# Fitting a minibinder around a tyrosine on a LysR regulator

A tyrosine sits on a helix at the heart of our site, with a proline about a turn away and a short stretch of strand and loop nearby. It belongs to our target, a LysR family transcriptional regulator from Candidatus Vesicomyosocius, of which we may be seeing just one domain.

The target: MINFTLKQLYSFEAVIRLSSFTKASKELNITQPAVYMQIQQLQKNIGSDLVNIKGKSIHPTFIGNKLYQTCLKVINKLEQTKSDIEKTLNLNSRHI

The starting minibinder, 82 residues long: MSIADEIRLAISEAQSGMDAKPELVKRLFARKNELEEEFPGDEAADKEIERLMRKIHKLLNGPASPEDIVDNLEEELAKEEQ

Backbone model:
């Protein structure tokens, strides 16, 4: 059974994409320590380090990159599903 | 309160069975943000930011055992005191 949350995935995805706890925290509207804790819990649940910090930059580990690619697919599917639902609702409202 | 003082407090908390990391992490991020805002592009500030990010990295990817947590914090404290 998957034992990590969408919030953990969103936090991890944002940190990798933006290479910044600061930018990720602002996008997600939570604190930088909260982003840190989401990533820490995700690492514990996966059983592996997911990020490396070099200088001021944040990079995925090998396992982190595999998870990042999955995060992109999950987020894209959720966004597509939301768009499809909105189209269906708009088509129904046109008949009123 | 200095970073060394925050680490000393975290060591004391870990030794007494308390969760040592949340306040230390908050302080490390707060200091990093202060330097970024007050000294943009400054070479000394950039080096300090990188040093703080290394501490954050070690806390994120650090060991789970209480003894190893205290050992890691003592190592970080030594770096603060040269």
């Amino acid at each position: 059974m998957i034992n990590f949350t969408l919030k953990q995935l969103y936090s991890f995805e944002a940190v990798i994409r933006l290479s910044s706890f600061t930018k990720a925290s602002k996008e997600l509207n939570i604190t930088q320590p909260a982003v840190y804790m989401q990533i820490q819990q995700l690492q514990k649940n996966i059983g592996s380090d997911l990020v490396n910090i070099k200088g001021k930059s944040i990079h995925p580990t090998f396992i982190g990159n595999k998870l990042y690619q999955t995060c992109l697919k999950v987020i894209n599917k959720l966004e597509q599903t939301k768009s499809d639902i909105e189209k269906t609702l708009n088509l129904n409202s046109r008949h009123i | 309160m200095s970073i060394a003082d925050e680490i000393r407090l975290a060591i004391s908390e870990a030794q007494s069975g308390m969760d040592a990391k949340p306040e230390l992490v908050k302080r490390l991020f707060a200091r990093k943000n202060e330097l970024e805002e007050e000294f943009p592009g400054d070479e000394a500030a950039d080096k300090e930011i990188e040093r703080l990010m290394r501490k954050i990295h070690k806390l994120l990817n650090g060991p789970a055992s209480p003894e190893d947590i205290v050992d890691n914090l003592e190592e970080e404290l030594a770096k603060e005191e040269q």

Every structure and outcome here is a computed prediction, with no affinity measurement behind it.

That tyrosine is the target's Y36, and the binder approaches it with two helices. From helix 2, V25 and F29 lie against the target's P33 and Y36, while K32 and N33 supply hydrogen bonds. From helix 3, I56, L59 and L60 also meet Y36, M53 rests on the target's F21 and I53, and D46 forms a salt bridge with the target's K56.

At each step, a script edits the incumbent, the best design so far, and we compare the two. Edits always name binder residues.

## 1. A20V/H57G

We begin with A20V/H57G, which is predicted to be advantageous. Binder position 20, in a loop, has no lasting target contact either way. In helix 3, H57 lies against the target's N52 and I53, whereas glycine only grazes I53. The binder's E50 also takes over from its I49 in touching the target's K56. Removing the ring may relieve crowding, but we cannot separate the edits. Both enter the incumbent.

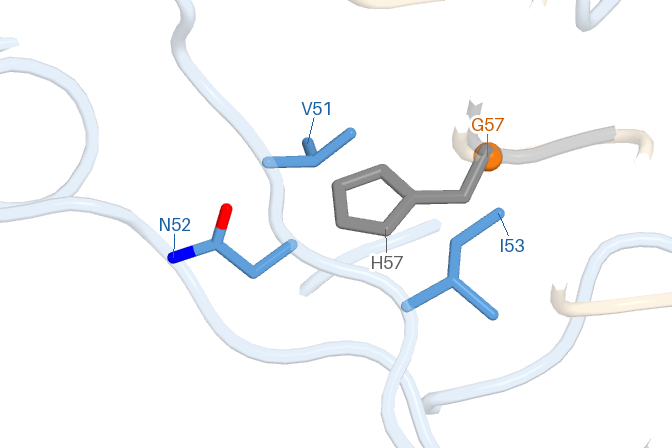
H57G beside the target's V51, N52 and I53, with the old side chain in gray, the new in orange and target residues in blue. Here and below, any dashes link polar atoms that lie close in one sampled model; a bond that most other predictions lack is treated as absent in the text.

## 2. S16A/K21E

S16A/K21E is predicted to be tolerated, with no real change. Binder position 16, in helix 1, stays off the interface. In helix 2, K21 only brushes the target's Q40, while glutamate hydrogen-bonds to both Y36 and Q40. Perhaps those bonds merely replace bonds to water. The incumbent stays.

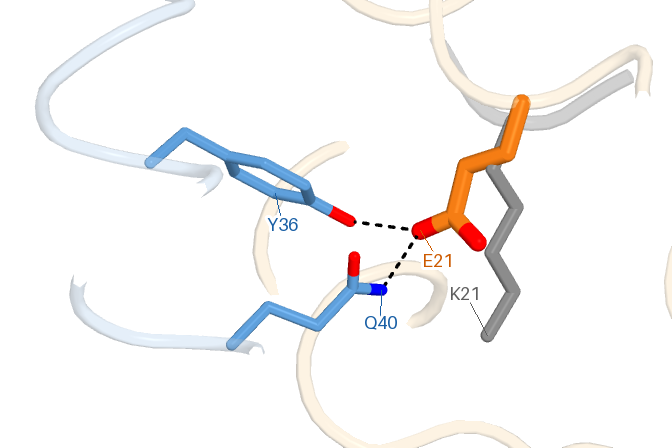
K21E with the target's Y36 and Q40.

## 3. V25Y/M53V

Next comes V25Y/M53V, predicted to be severely damaging. No reliable binding pose emerges. In the incumbent, V25 nestles against the target's Y36, and M53 reaches the target's F21 and I53. Tyrosine may be too large for the first spot, or valine too short for the second.

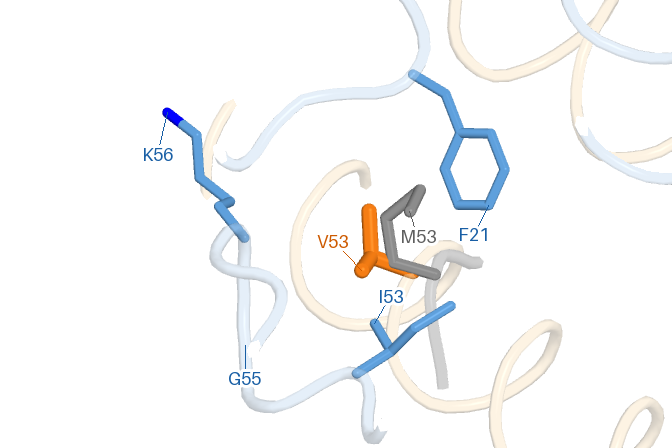
M53V, overlaid on the earlier pose, near the target's F21, I53, G55 and K56.

## 4. K32D/L60F

K32D/L60F is predicted to be very damaging, leaving the binder's placement uncertain. Its K32 normally hydrogen-bonds to the target's T22 and Q32, and aspartate is shorter, oppositely charged and a poor donor. Its L60 fits among the target's Y36, I39, Q40 and Q43, where a rigid ring may be awkward. Either edit could be responsible.

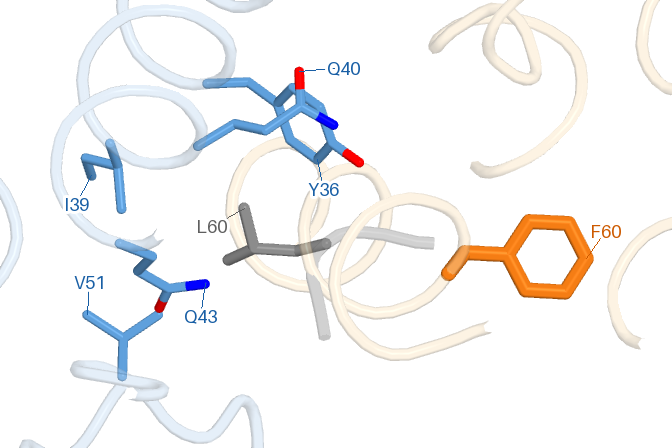
L60F, overlaid on the earlier pose, among the target's Y36, I39, Q40, Q43 and V51.

## 5. K32S/I56M

With K32S/I56M, the change is predicted to be highly damaging, and we have no trustworthy complex to inspect. Serine can donate a hydrogen bond, but probably cannot span the gap to the target's T22 and Q32. Methionine keeps binder position 56 hydrophobic, yet gives up the branched shape that sits against the target's Y36.

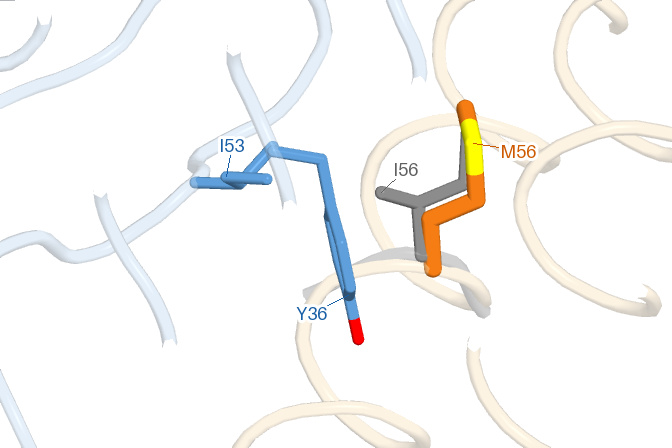
I56M, overlaid on the earlier pose, with the target's Y36 and I53.

## 6. F29M/L59V

Now take F29M/L59V, predicted to be strongly damaging. Methionine keeps the phenylalanine's partners, the target's F21, Q32, P33 and Y36. At binder position 59, however, the backbone hydrogen bond to Y36 fades to a glancing touch. Valine suits helices less well than leucine and may shift that backbone. The binder's K32 also loses the target's Q32, and its M53 loses the target's F21.

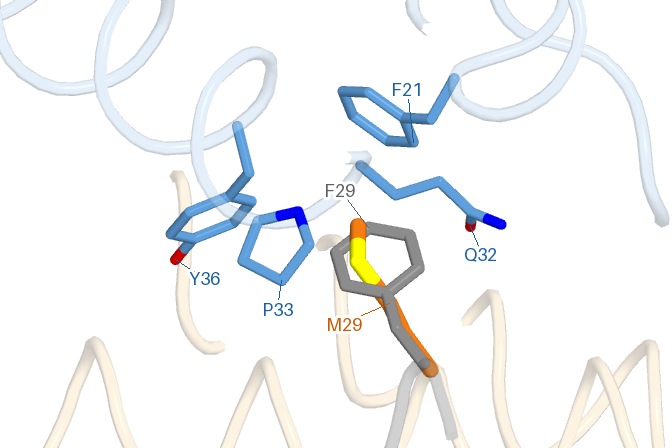
F29M against the target's F21, Q32, P33 and Y36.

## 7. E50H/M53W

The helix 3 pair E50H/M53W is predicted to be badly damaging. Tryptophan retains the target's F21 and I53 and adds G55. Histidine hardly reaches the target's K56, whereas glutamate lies along both G55 and K56 with a complementary charge. Over on helix 2, the binder's K32 loses its hydrogen bonds, so the larger ring may be nudging the whole binder out of position.

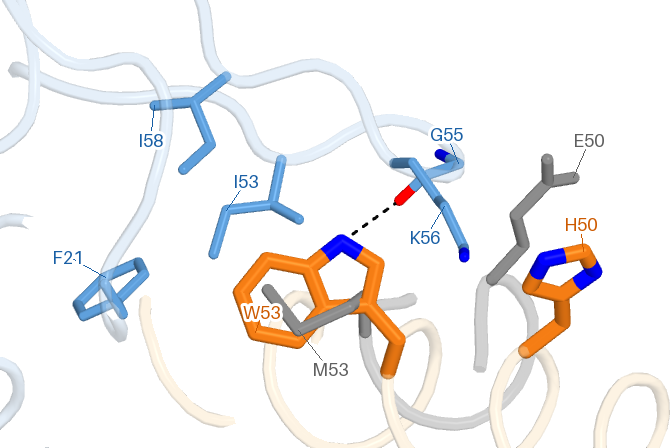
M53W and E50H near the target's F21, I53, G55, K56 and I58.

## 8. N33Q/G57F

For N33Q/G57F, the effect is predicted to be severely damaging, with no convincing pose. The binder's N33 hydrogen-bonds to the target's Q32, and glutamine could overshoot. Phenylalanine puts a ring back beside the target's I53. That fits the crowding idea from step 1, though it doesn't establish it.

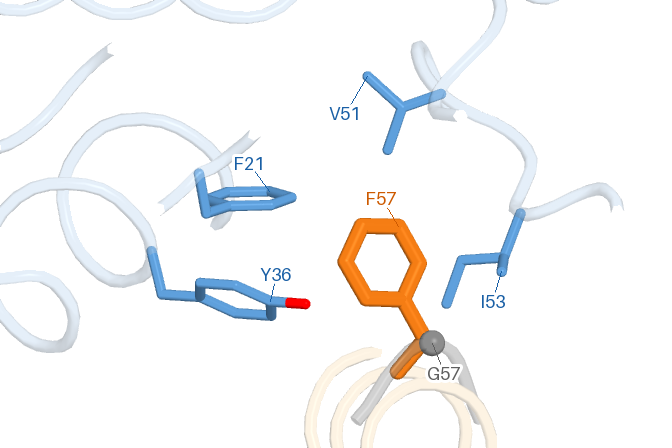
G57F, overlaid on the earlier pose, near the target's F21, Y36, V51 and I53.

## 9. K26I/F29M

K26I/F29M is predicted to be damaging, though less so than step 6. Isoleucine touches the target's P33 just as lysine does, and methionine again keeps the phenylalanine's partners. The contacts alone don't explain the decline. A flat ring may simply cover this patch better than a flexible chain, and the milder loss hints that L59V added to the earlier one.

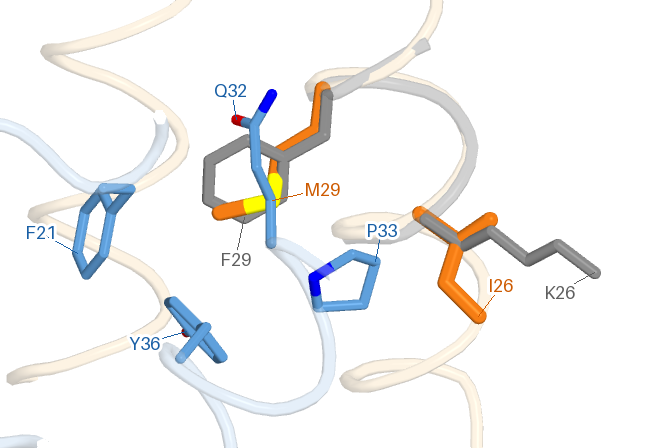
F29M and K26I with the target's F21, Q32, P33 and Y36.

## 10. P22Y/L60F

We turn to P22Y/L60F, predicted to be very damaging. Notice how much contact it adds. The binder's P22, in helix 2, only skims the target's M37, while tyrosine rests on P33 and M37. The binder's F60 keeps leucine's partners and extends to the target's V51 and I53. But the binder's N61 loses the target's Q43 and D49, and its M53 loses I53. The added bulk seems to displace existing interactions.

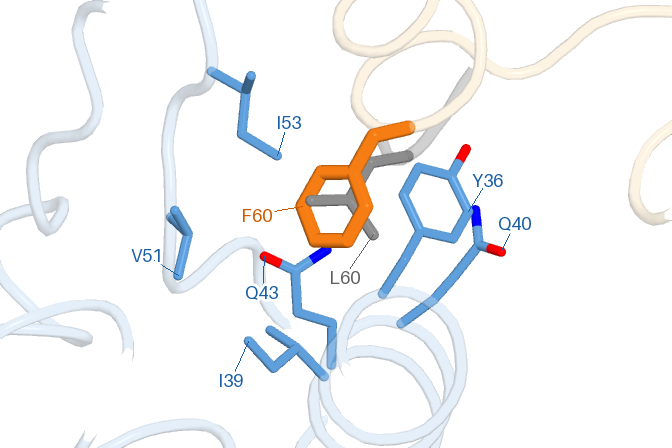
L60F among the target's Y36, I39, Q40, Q43, V51 and I53.

## 11. E50I/I56T

E50I/I56T is predicted to be heavily damaging, and the modelled pose becomes unreliable. Isoleucine removes a negative charge beside the target's K56. Threonine puts a smaller, more polar side chain where the binder's I56 meets the target's Y36. Both losses are plausible causes.

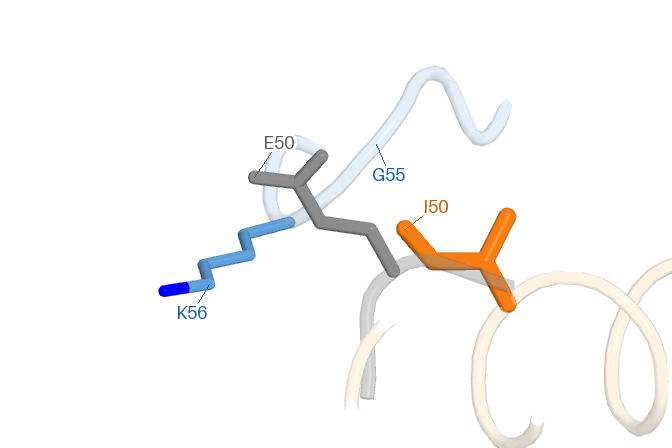
E50I beside the target's G55 and K56.

## 12. F29H/L59K

In F29H/L59K, we have a pair predicted to be severely damaging, with no dependable placement. Histidine offers a smaller, polar ring to the largely hydrophobic patch formed by the target's F21, P33 and Y36. Lysine introduces charge where the binder's backbone hydrogen-bonds to Y36, and might disturb the local packing.

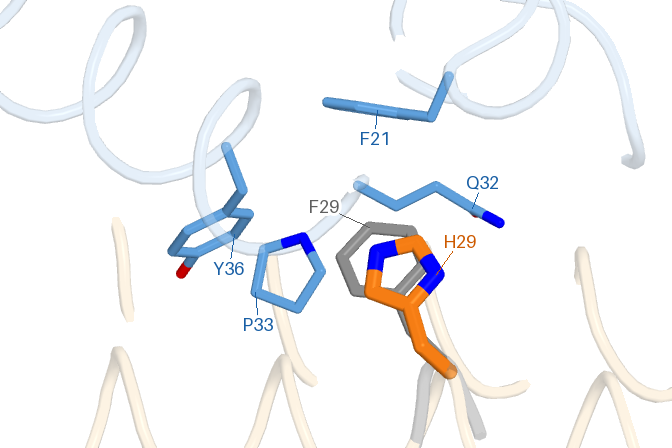
F29H, overlaid on the earlier pose, with the target's F21, Q32, P33 and Y36.

## 13. F29W/D46E

F29W/D46E looks conservative, and is predicted to be strongly damaging. Glutamate preserves the salt bridge to the target's K56. Tryptophan keeps the target's F21, Q32 and P33 but loses Y36. As in step 6, the binder's K32 lets go of Q32 and its M53 of F21, despite new contacts elsewhere. Being aromatic is apparently not enough, and size probably matters too.

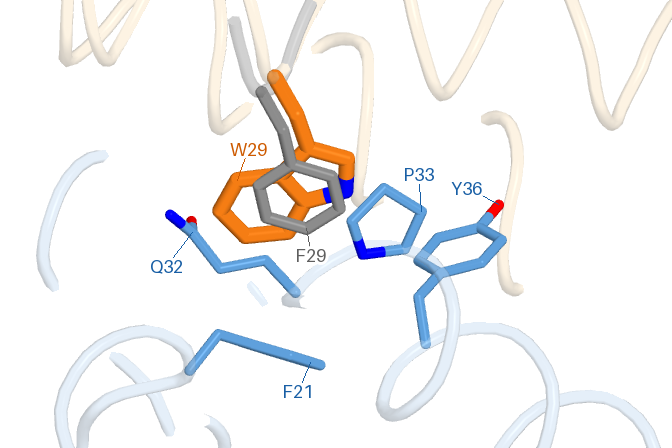
F29W with the target's F21, Q32, P33 and Y36.

## 14. I3V/E81L

I3V/E81L is predicted to be advantageous. These binder positions lie in helices 1 and 4, and neither touches the target consistently, before or after. The interface therefore offers no explanation, although an effect on the binder's own fold is conceivable. Both edits join A20V/H57G in the incumbent.

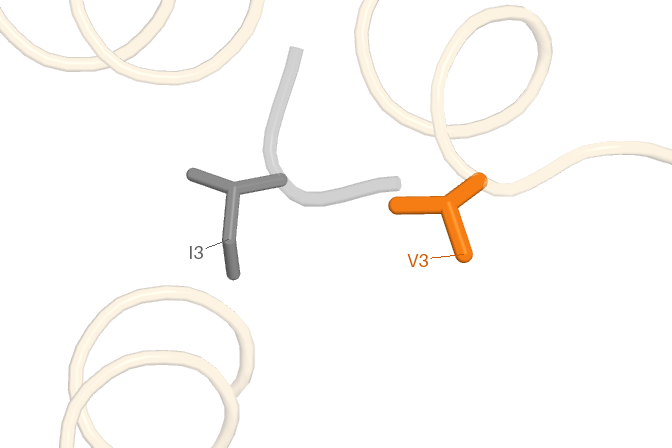
I3V, with the old binder overlaid on the new pose and no target residue close enough to draw.

## 15. A4V/L52A

A4V/L52A is predicted to be damaging. These positions, in helices 1 and 3, also make no sustained target contact, yet the binder's E50 slips off the target's G55. Valine is a weaker helix former than alanine, and trimming leucine could loosen the bundle, so the effect may be indirect.

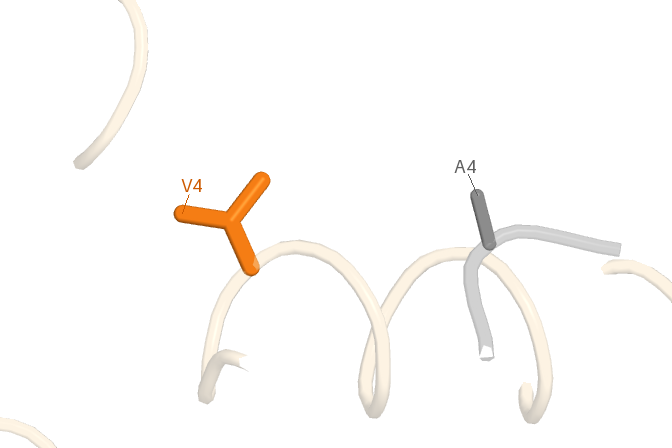
A4V, with the old binder overlaid on the new pose and no target residue within drawing range.

## 16. K32Q/L60Q

The double glutamine edit K32Q/L60Q is predicted to be highly damaging, and yields no credible pose. At binder position 32, glutamine lacks the charge and some of the reach that lysine brings to the target's T22 and Q32. At position 60, it presses a polar amide toward the target's Y36 and I39, which probably prefer leucine's hydrocarbon.

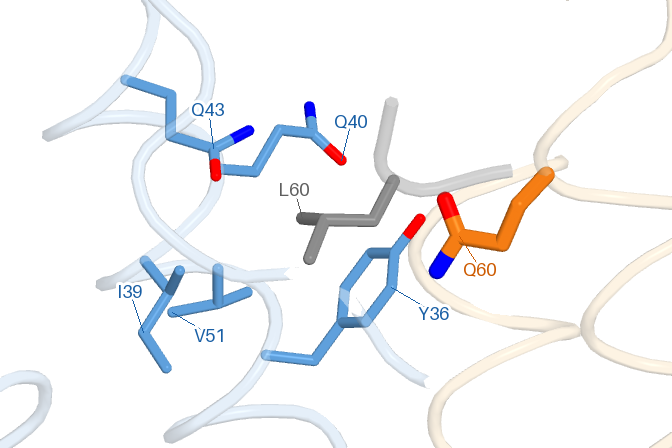
L60Q, overlaid on the earlier pose, among the target's Y36, I39, Q40, Q43 and V51.

## 17. K21E/F39Y

K21E/F39Y is predicted to be tolerated, coming out about level. Glutamate again turns fleeting contact into hydrogen bonds with the target's Y36 and Q40, and the binder's L60 picks up the target's V51. Binder position 39, in a loop, stays clear of the target. As in step 2, the extra bonds bring no evident gain, and we keep the incumbent.

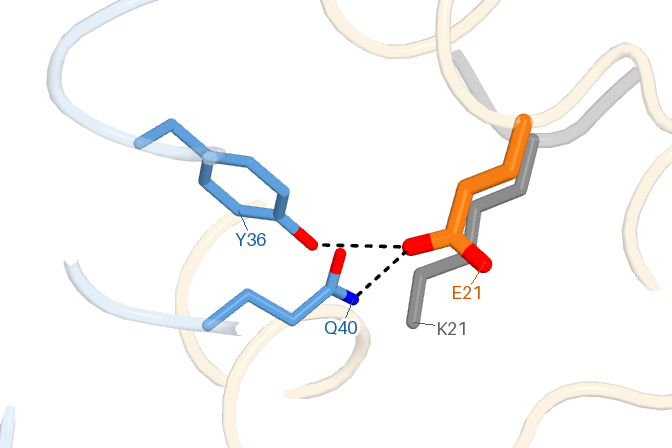
K21E beside the target's Y36 and Q40.

## 18. K26A/F39Y

The combination K26A/F39Y is predicted to be damaging. Alanine actually settles against the target's P33, which lysine now scarcely touches, and the binder's Y39 remains off the interface. These contacts don't account for the loss. Since F39Y appears in a tolerated pair, suspicion leans toward K26A, which removes a charge and most of a side chain.

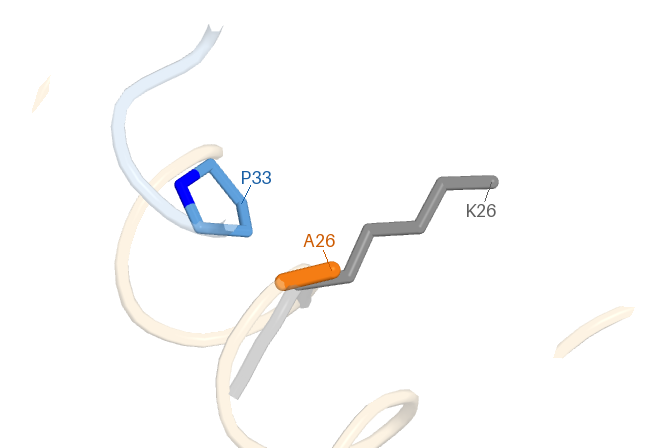
K26A next to the target's P33.

## 19. K21E/L28I

K21E/L28I is predicted to be severely damaging, with no well-defined pose. The binder's K21 only brushes the target's Y36 and Q40, and its L28 has no lasting target contact. Because K21E appears in tolerated pairs, L28I is the likelier cause. A beta-branched side chain right beside the binder's F29 could distort helix 2.

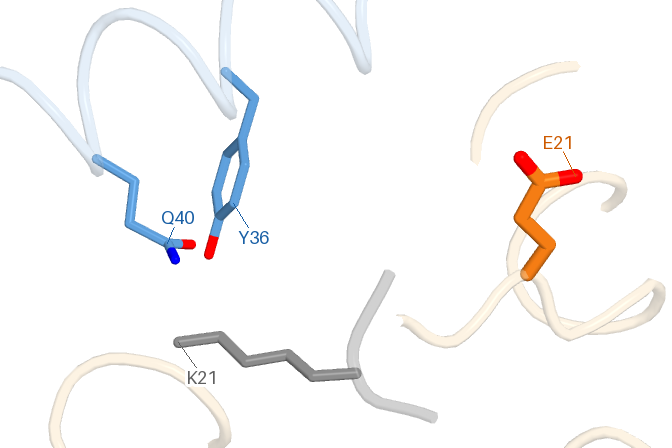
K21E, overlaid on the earlier pose, with the target's Y36 and Q40.

## The resulting design

The best design overall comes from step 14 and carries I3V/A20V/H57G/E81L. It is predicted to improve on the start, with a confidently modelled interface.

Its sequence: MSVADEIRLAISEAQSGMDVKPELVKRLFARKNELEEEFPGDEAADKEIERLMRKIGKLLNGPASPEDIVDNLEEELAKELQ

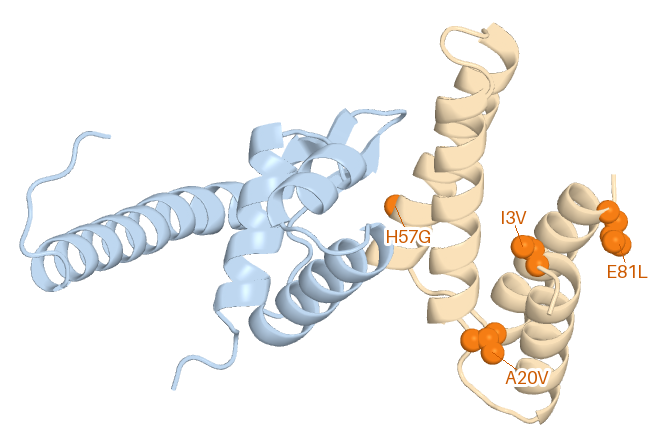
The whole final complex, with the target in pale blue, the binder in pale orange and the side chains that differ from the start as orange spheres.

## What this target wants

Because the edits come in pairs, individual preferences remain inferences. The predictions favor a close-fitting hydrophobic collar around the target's Y36, made of the binder's V25, F29, I56, L59 and L60, with the last two also hydrogen-bonding through their backbone. Phenylalanine at 29 and leucine at 60 look especially worth keeping, as does a flexible methionine at 53 against the target's F21 and I53.

Around that core, they favor polar side chains of the right reach. The binder's K32 serves the target's T22 and Q32, its N33 serves Q32, and its N61 serves Q43 and the backbone of V51. Acidic residues at binder positions 46 and 50 suit the target's K56. Glycine at 57 and lysine at 26 both belong to the preferred design.

The predictions argue against bulkier rings in the core, polar replacements in the collar and shorter side chains at binder position 32. They also suggest caution with supporting residues such as the binder's L28 and L52. Above all, they favor preserving the existing fit over adding contacts to it.